Biochemist: The target is soluble guanylate cyclase 89Da (Gyc89Da) from Drosophila melanogaster: MYGMLYESVQHYVQEEYGVDIWRKVCHIIDCKHNSFKTHQIYPDKLMPDIAEALSACTGESFDFCMNFFGRCFVRFFSNFGYDKMIRSTGRYFCDFLQSIDNIHLIMRFTYPKMKSPSMQLTNMDDNGAVILYRSSRTGMSKYLIGQMTEVAREFYGLEIKAYVIESQNDISGGTAGPIKLTDGPLTVIVKYRLDFD

The starting antibody Fv is: VH: EVQLVESGGGLVQPGGSLRLSCAASGFTFSSYWMHWLRQVPGKGPVWVSRIYSSGKRTNYADSVRGRFTISRDNANNTLFLQMNSLRADDTALYFCARVYKGHWYFDYWGQGTPVTVSS VL: EIVLTQSPVTLSVSPGERVTLSCRASQSVDSYLNWYQQKLGQGPRLLIYKASTRATDIPARFSGSGSETEFTLTISSLQSEDFAVYYCLQYDYWPYTFGQGTKLEIK

Backbone model:
Amino acid sequence: MYGMLYESVQHYVQEEYGVDIWRKVCHIIDCKHNSFKTHQIYPDKLMPDIAEALSACTGESFDFCMNFFGRCFVRFFSNFGYDKMIRSTGRYFCDFLQSIDNIHLIMRFTYPKMKSPSMQLTNMDDNGAVILYRSSRTGMSKYLIGQMTEVAREFYGLEIKAYVIESQNDISGGTAGPIKLTDGPLTVIVKYRLDFD
Amino acid sequence: EVQLVESGGGLVQPGGSLRLSCAASGFTFSSYWMHWLRQVPGKGPVWVSRIYSSGKRTNYADSVRGRFTISRDNANNTLFLQMNSLRADDTALYFCARVYKGHWYFDYWGQGTPVTVSS
Amino acid sequence: EIVLTQSPVTLSVSPGERVTLSCRASQSVDSYLNWYQQKLGQGPRLLIYKASTRATDIPARFSGSGSETEFTLTISSLQSEDFAVYYCLQYDYWPYTFGQGTKLEIK
């Protein structure tokens, strides 16, 4: 993953939990980085490793930490101009959902080594939507739910409940616990239901 | 001067309820995480519950989950602990304590309020 | 969870003596250990945080040292107001835990 994802985690962990908590996390995972470089690639496993360490330091669950990290990235968007890009997708949250794959293509211009998931809006109605997610990464369901929930709230004033309704080739169906991130040969397929308030 | 003052303790039968209060002064209450801890005589304090600065996130020890509810009123600088379905092993001296976002941990405590649960 | 074992359990001493209290952790807690003083009818008072840093308004006779699993609190010249129960707290790993206490009483 690019360093900008880990920059967002470091920033909001320090803001919410303090600098000493971040130092403990870095000690637990034997992190040699004092700061992350926005355009540098870091190991994918670093994200769940940080979540597990933060869980051990704060008493929050692994799933809560992963969800929080997804929300951190959305809050960090203004530092990279992505807030303006999201606002340009249309008036409604479903316009954003239909535009996610195009947003990822635009981002690959700046981040050419980005491994983005496929995110397809398959159903929508007045009460919600269904997203079909395809990726080479496992264990990202709570992180993605955090991102979707925060985009809906921050950019559209919409409270949503997001959850997994179906999964294939994902670790433990995207449930609780430390999850190994892999670029394995199998495609991870997850259906998310988004209930609108 | 930082002050935390607990109240609302007392004698109650098993299965009963109590509501503890912690009045805070001398600091910006809404910037601090607040905790409840309890202490049995002759032993060290034991953590009970945490509430974050905004009041929107809470955590509980397994022994009290589903029975106790922590809350805060940032406008009136007051922390609460609603204790339901009380048991004899909930008998202790109850303290509120503050933490600045995980820093220094439990830097100021109240004097405690006693809770006795007996039949 | 991390168990903190304090020794001695009780210590009888006279004013003016040098006192050393011990806290042992069941696993490393780095330097994330606090010392507290508790007098009868009062809440705990923070003395030392992060193993060795004196809290605000704490007299210079109180000092802390140690790291990892072995920690000490030293009172260089005991005053009459220092008779109390002393607790250590680890805050490295959740759940954060206290030692069982050392009671410091007049001889």
């Amino acid at each position: 993953m690019y360093g900008m994802l880990y920059e967002s985690v470091q920033h909001y962990v320090q803001e919410e939990y303090g600098v000493d908590i971040w130092r403990k996390v870095c000690h637990i995972i034997d992190c040699k980085h004092n700061s992350f470089k926005t355009h540098q690639i870091y190991p994918d496993k670093l994200m769940p490793d940080i979540a597990e360490a933060l869980s051990a330091c704060t008493g929050e669950s692994f799933d809560f930490c992963m969800n929080f990290f997804g929300r951190c990235f959305v809050r960090f968007f203004s530092n990279f101009g992505y807030d303006k890009m999201i606002r340009s997708t249309g008036r409604y949250f479903c316009d954003f959902l239909q535009s996610i794959d195009n947003i990822h293509l635009i981002m690959r211009f700046t981040y050419p080594k980005m491994k983005s998931p496929s995110m397809q809006l398959t159903n929508m109605d007045d009460n919600g939507a269904v997203i079909l997610y395809r990726s080479s990464r496992t264990g990202m369901s709570k992180y993605l739910i955090g991102q979707m929930t925060e985009v809906a709230r921050e950019f559209y004033g919409l409270e949503i409940k997001a959850y997994v309704i179906e999964s294939q080739n994902d670790i433990s169906g995207g449930t609780a616990g430390p999850i190994k991130l892999t670029d394995g040969p199998l495609t991870v397929i997850v259906k998310y239901r988004l209930d609108f308030d | 001067e930082v002050q935390l003052v607990e109240s609302g303790g007392g004698l109650v039968q098993p299965g009963g309820s109590l509501r503890l209060s912690c009045a805070a002064s001398g600091f910006t209450f809404s910037s601090y995480w607040m905790h409840w801890l309890r202490q049995v005589p002759g032993k060290g304090p034991v953590w009970v519950s945490r509430i974050y600065s905004s009041g929107k996130r809470t955590n509980y020890a397994d022994s009290v989950r589903g029975r106790f509810t922590i809350s805060r009123d940032n406008a009136n600088n007051t922390l609460f602990l609603q204790m339901n379905s009380l048991r004899a092993d909930d008998t202790a001296l109850y303290f509120c304590a503050r933490v600045y976002k995980g820093h220094w941990y439990f830097d100021y405590w109240g004097q405690g309020t006693p809770v006795t649960v007996s039949s | 969870e991390i168990v903190l074992t304090q020794s001695p359990v009780t210590l009888s001493v006279s004013p003016g003596e040098r006192v050393t209290l011990s806290c042992r952790a069941s696993q490393s807690v780095d330097s994330y250990l606090n010392w507290y003083q508790q007098k009868l009818g009062q809440g705990p008072r923070l003395l030392i945080y992060k193993a060795s840093t004196r809290a605000t308004d704490i007299p210079a006779r109180f000092s802390g040292s140690g790291s990892e699993t072995e920690f000490t609190l030293t009172i260089s010249s005991l005053q009459s107001e220092d008779f109390a129960v002393y607790y250590c707290l680890q805050y490295d790993y959740w759940p954060y835990t206290f030692g069982q206490g050392t009671k410091l009483e007049i001889k």

All structures and changes in binding here are computed predictions, not laboratory measurements.

Numbering each chain sequentially, with H: and L: for heavy and light and no prefix for the target, what does H:H103Y/L:Y96F do?

Structural biologist: It ranks worse than the start. H:Y103 rests against G18, where histidine only grazes D20, but L:F96 lacks the hydroxyl that hydrogen-bonds to the C57 backbone. The L:Y91 backbone also loses its bond to K24. These losses may outweigh new bonds to the E16 and D20 backbones.

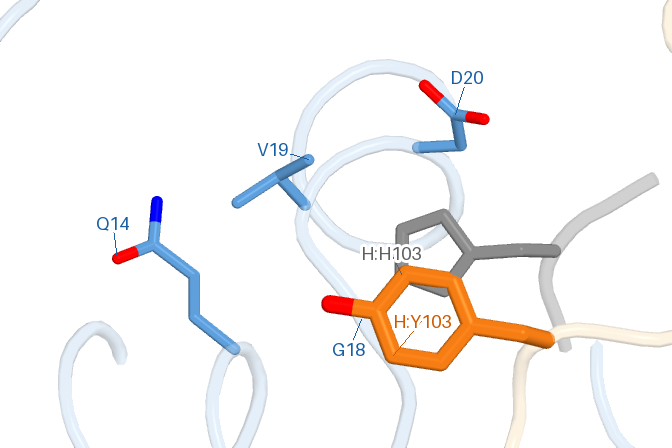
H:H103Y near Q14, G18, V19 and D20, with the old side chain gray, the new one orange and target residues blue. Only one of the repeated predictions is pictured each time, with dashes for its possible hydrogen bonds; the discussion ignores those that don't recur across predictions.

Biochemist: And L:W94Q/L:Y96I?

Structural biologist: That ranks far worse than the start. Originally, L:W94 lies against T58 and G59 and shares a backbone hydrogen bond with A56, while L:Y96 bonds to C57. The variant cannot be placed reliably, so I can only infer that this stretch needs one or both aromatics.

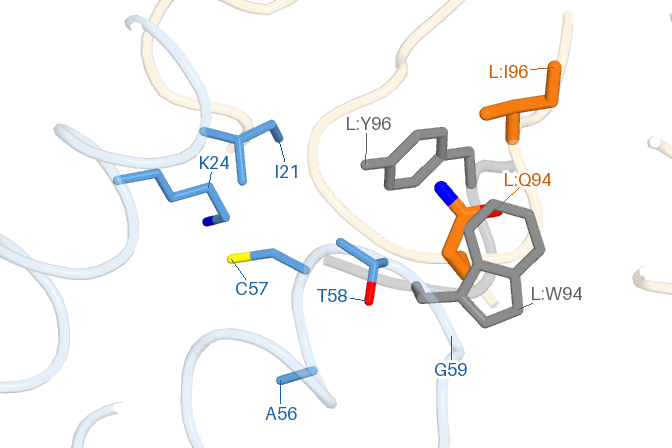
L:W94Q/L:Y96I with I21, K24 and A56 through G59.

Biochemist: What about H:S53P/L:N34A?

Structural biologist: It is predicted to bind more tightly and becomes the current lead. Neither position touches the target consistently, before or after. H:R57 gains packing against E60 and L:K50 loses its salt bridge to D20, which leaves the improvement unexplained.

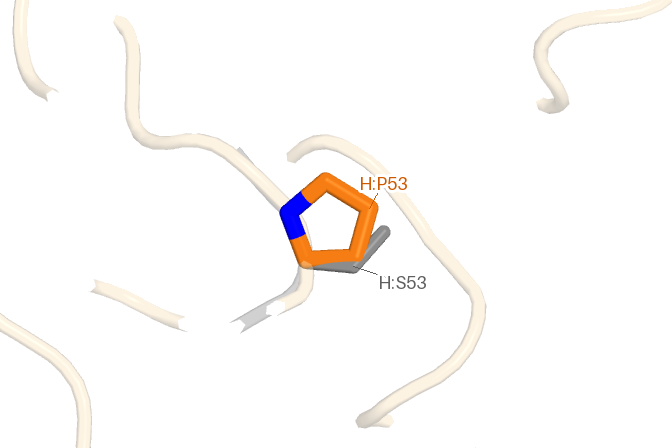
H:S53P, with no target residue near enough to draw.

Biochemist: How does H:N59Q/L:Y96L fare on that background?

Structural biologist: It ranks worse. The longer H:Q59 keeps the hydrogen bond to E60, packs against it and reaches the G59 backbone. L:Y96 only brushes K24 and C57 in the current lead, and leucine loses even that. Removing the tyrosine may cost more than glutamine adds, though either edit could be responsible.

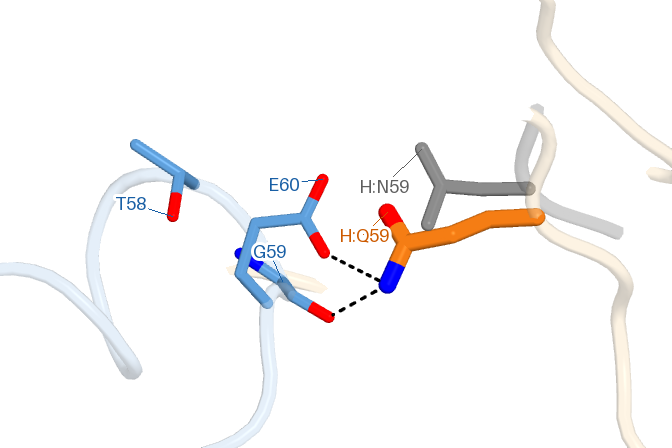
H:N59Q beside T58, G59 and E60.

Biochemist: What happens with H:P53S/H:K101P/L:Y93F?

Structural biologist: This variant ranks better and takes over as the current lead, retaining L:N34A while restoring H:S53. Proline gives up the bond from H:K101 to the E15 backbone. L:F93 sits against I28 and A56 just as tyrosine does, so this nonpolar patch seems not to need the hydroxyl. Elsewhere, H:W104 gains packing against T58 and L:Y96 regains its C57 bond, while some contacts with E16 and Y17 disappear. Proline might steady CDR-H3, but no single edit can take the credit.

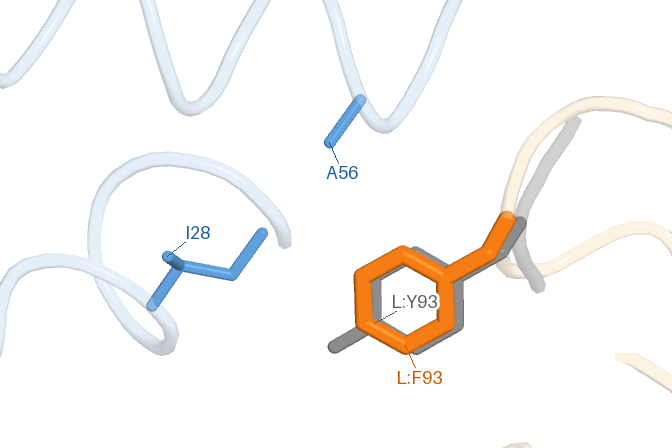
L:Y93F beside I28 and A56.

Biochemist: And H:V99T alone?

Structural biologist: The ranking is essentially unchanged, so the current lead stays. Neither of these similarly sized side chains engages the target from this CDR-H3 position, although H:W33 regains contact with Y17.

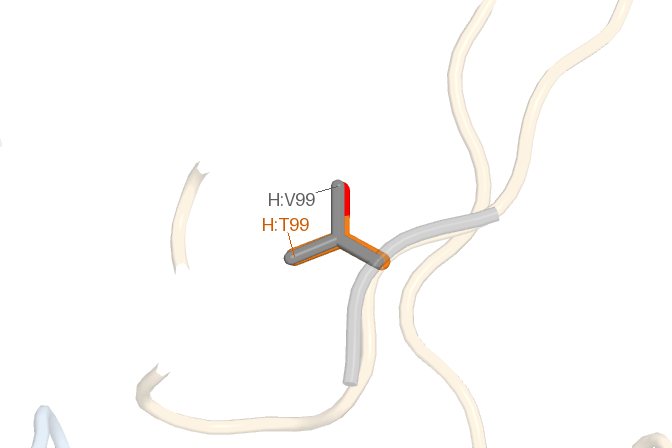
H:V99T, with no target residue within drawing range.

Biochemist: What does H:T58I/H:P101K do?

Structural biologist: It is predicted to bind slightly more weakly. H:K101 reaches E16, which proline does not, while neither H:T58 nor H:I58 in CDR-H2 makes a lasting contact. The contacts don't account for the small decline.

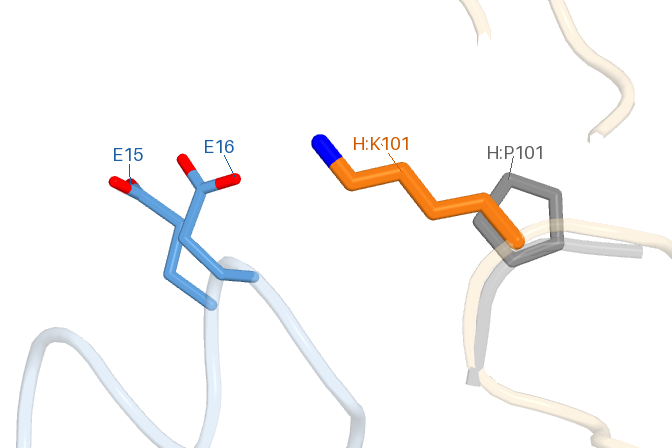
H:P101K near E15 and E16.

Biochemist: How about H:S31K/H:P101K/L:S31D?

Structural biologist: It ranks about level with the current lead and is not kept. H:K101 bonds to the E15 backbone and lies against E16, without evident net benefit. The new charges in CDR-H1 and CDR-L1, like the serines they replace, find no steady partner on the target.

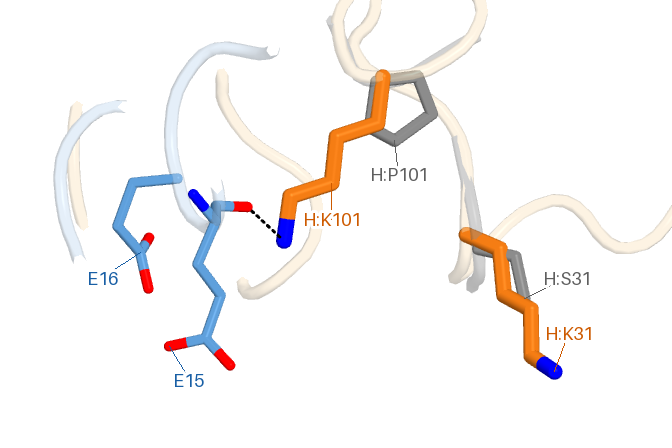
H:P101K and H:S31K, with E15 and E16.

Biochemist: What comes of H:R57F/H:W104H/L:W94Q?

Structural biologist: Predicted binding is far weaker. In the current lead, H:R57 forms a salt bridge with E60 and leans on F64. H:W104 covers Y17, I21 and T58 and bonds to the Y17 backbone, while L:W94 covers T58 and G59. The variant has no trustworthy binding geometry, plausibly because a complementary charge and two broad rings go at once.

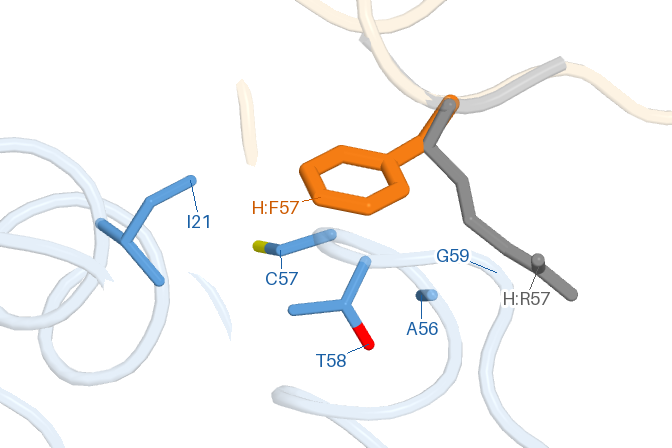
H:R57F, with the old binder overlaid on the new pose, and I21 and A56 through G59 drawn.

Biochemist: And H:V99T/L:L89F?

Structural biologist: The pair ranks better, and both edits enter the current lead. Neither position has a steady target contact in either form, and two interactions disappear: the H:R50 salt bridge to E60 and the L:D92 backbone bond to K24. Since H:V99T alone makes little difference, L:L89F appears to matter, by itself or together with threonine. Its ring might improve packing within the antibody, but the target contacts offer no explanation.

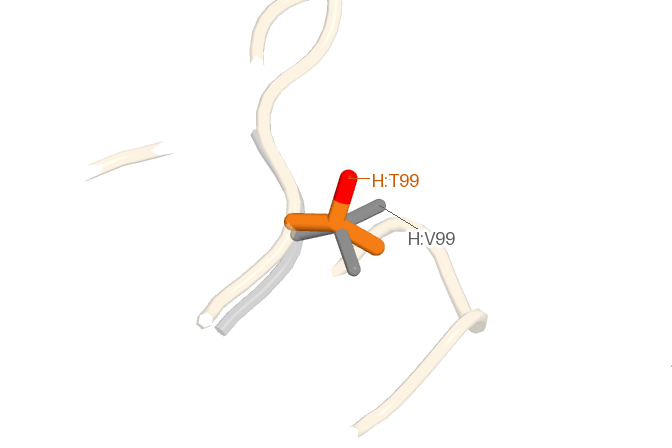
H:V99T, with no target residue close enough to show.

Biochemist: Where does H:N59F/L:Y32Q/L:D92W land?

Structural biologist: It ranks worse. H:F59 touches G59 but cannot make asparagine's hydrogen bond to E60. L:Q32 only skims D20 and K24, where tyrosine packs against both. L:W92 adds contacts with K24 and H27, and the H:R50 salt bridge returns, but apparently these don't compensate.

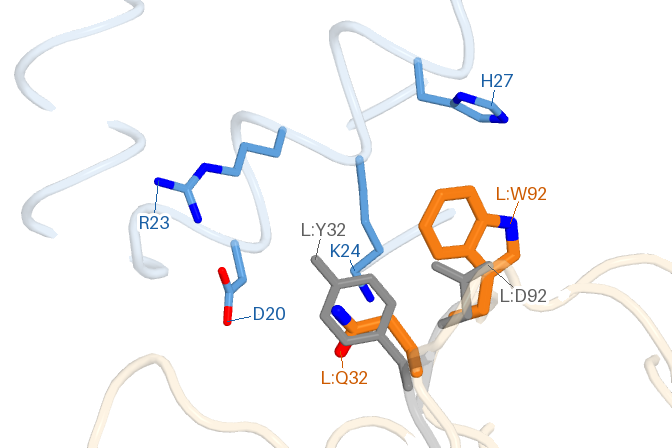
L:D92W and L:Y32Q among D20, R23, K24 and H27.

Biochemist: What about H:R50F/L:D30T?

Structural biologist: It is predicted to bind far more weakly, and its placement is uncertain. In the current lead, H:R50 donates a hydrogen bond to the T58 backbone, which a phenyl ring cannot do. L:D30 has no stable target contact, making loss of the arginine the likelier cause.

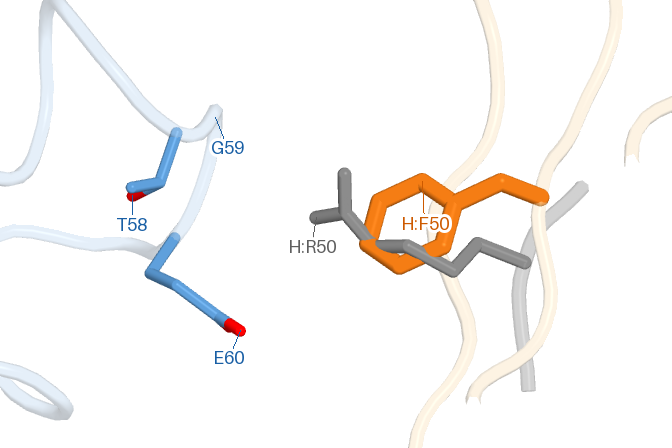
H:R50F with T58, G59 and E60.

Biochemist: How does H:S31K/H:T99V/L:F89L compare?

Structural biologist: It ranks slightly worse. None of these positions engages the target before or after, and H:R50 regains its E60 salt bridge, so contacts don't explain the dip. It does fit with undoing the earlier H:V99T/L:L89F gain, though H:S31K could contribute.

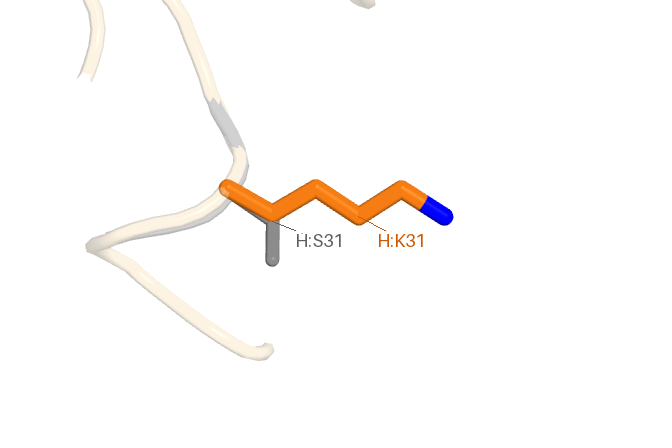
H:S31K, with no target residue near enough to appear.

Biochemist: And H:P101K by itself?

Structural biologist: Predicted binding is about the same, so proline stays. Lysine adds packing against E16, yet the position tolerates either residue. That argues against proline alone driving the earlier gain, although the background differs.

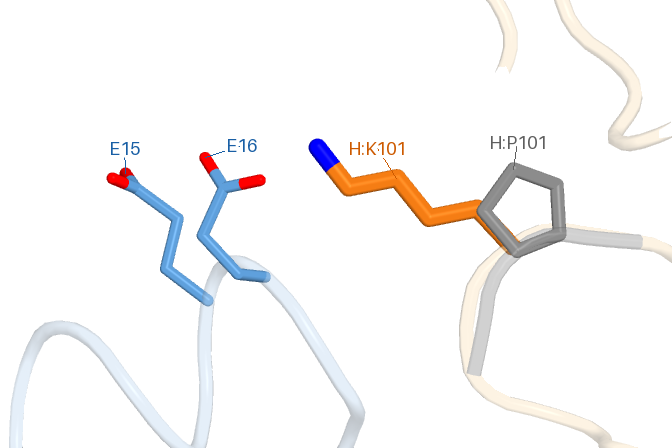
H:P101K alongside E15 and E16.

Biochemist: Which design is best overall?

Structural biologist: The one carrying H:V99T/H:K101P/L:N34A/L:L89F/L:Y93F, which ranks far better than the start and has a confidently predicted interface: VH: EVQLVESGGGLVQPGGSLRLSCAASGFTFSSYWMHWLRQVPGKGPVWVSRIYSSGKRTNYADSVRGRFTISRDNANNTLFLQMNSLRADDTALYFCARTYPGHWYFDYWGQGTPVTVSS VL: EIVLTQSPVTLSVSPGERVTLSCRASQSVDSYLAWYQQKLGQGPRLLIYKASTRATDIPARFSGSGSETEFTLTISSLQSEDFAVYYCFQYDFWPYTFGQGTKLEIK

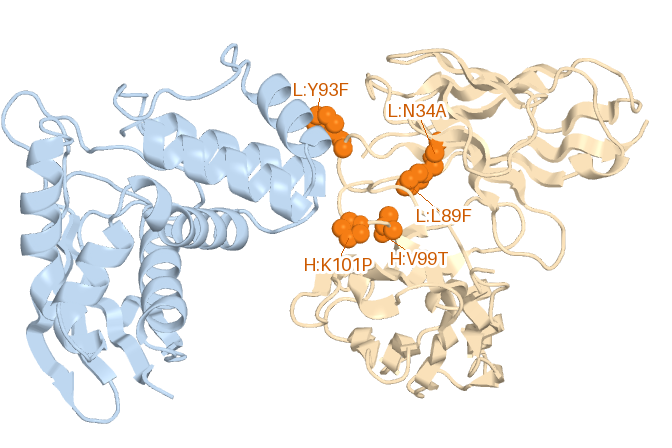
The final complex, with the target pale blue, the binder pale orange and side chains that differ from the start as orange spheres.

Biochemist: What does this target want from a binder?

Structural biologist: The predictions favor positive and polar CDR-H2 side chains around T58 and the loop residue E60. H:R50 bonds to the T58 backbone, H:R57 pairs with the charge of E60, and H:Y52 and H:N59 donate hydrogen bonds to it.

They also favor aromatics along the helices: H:W104 against Y17, I21 and T58, L:W94 over T58 and adjoining G59, L:Y32 against D20 and K24, L:F93 against I28, and L:Y96 with its hydroxyl at the C57 backbone. Away from direct contact, they favor L:F89 alongside H:T99.

Avoid replacing those arginines with phenylalanine, shrinking the tryptophans, or giving up L:Y32 or L:Y96, bearing in mind that each warning rests on combined edits. Extra contacts alone are a poor guide, as reaching E16 with lysine brings no predicted gain.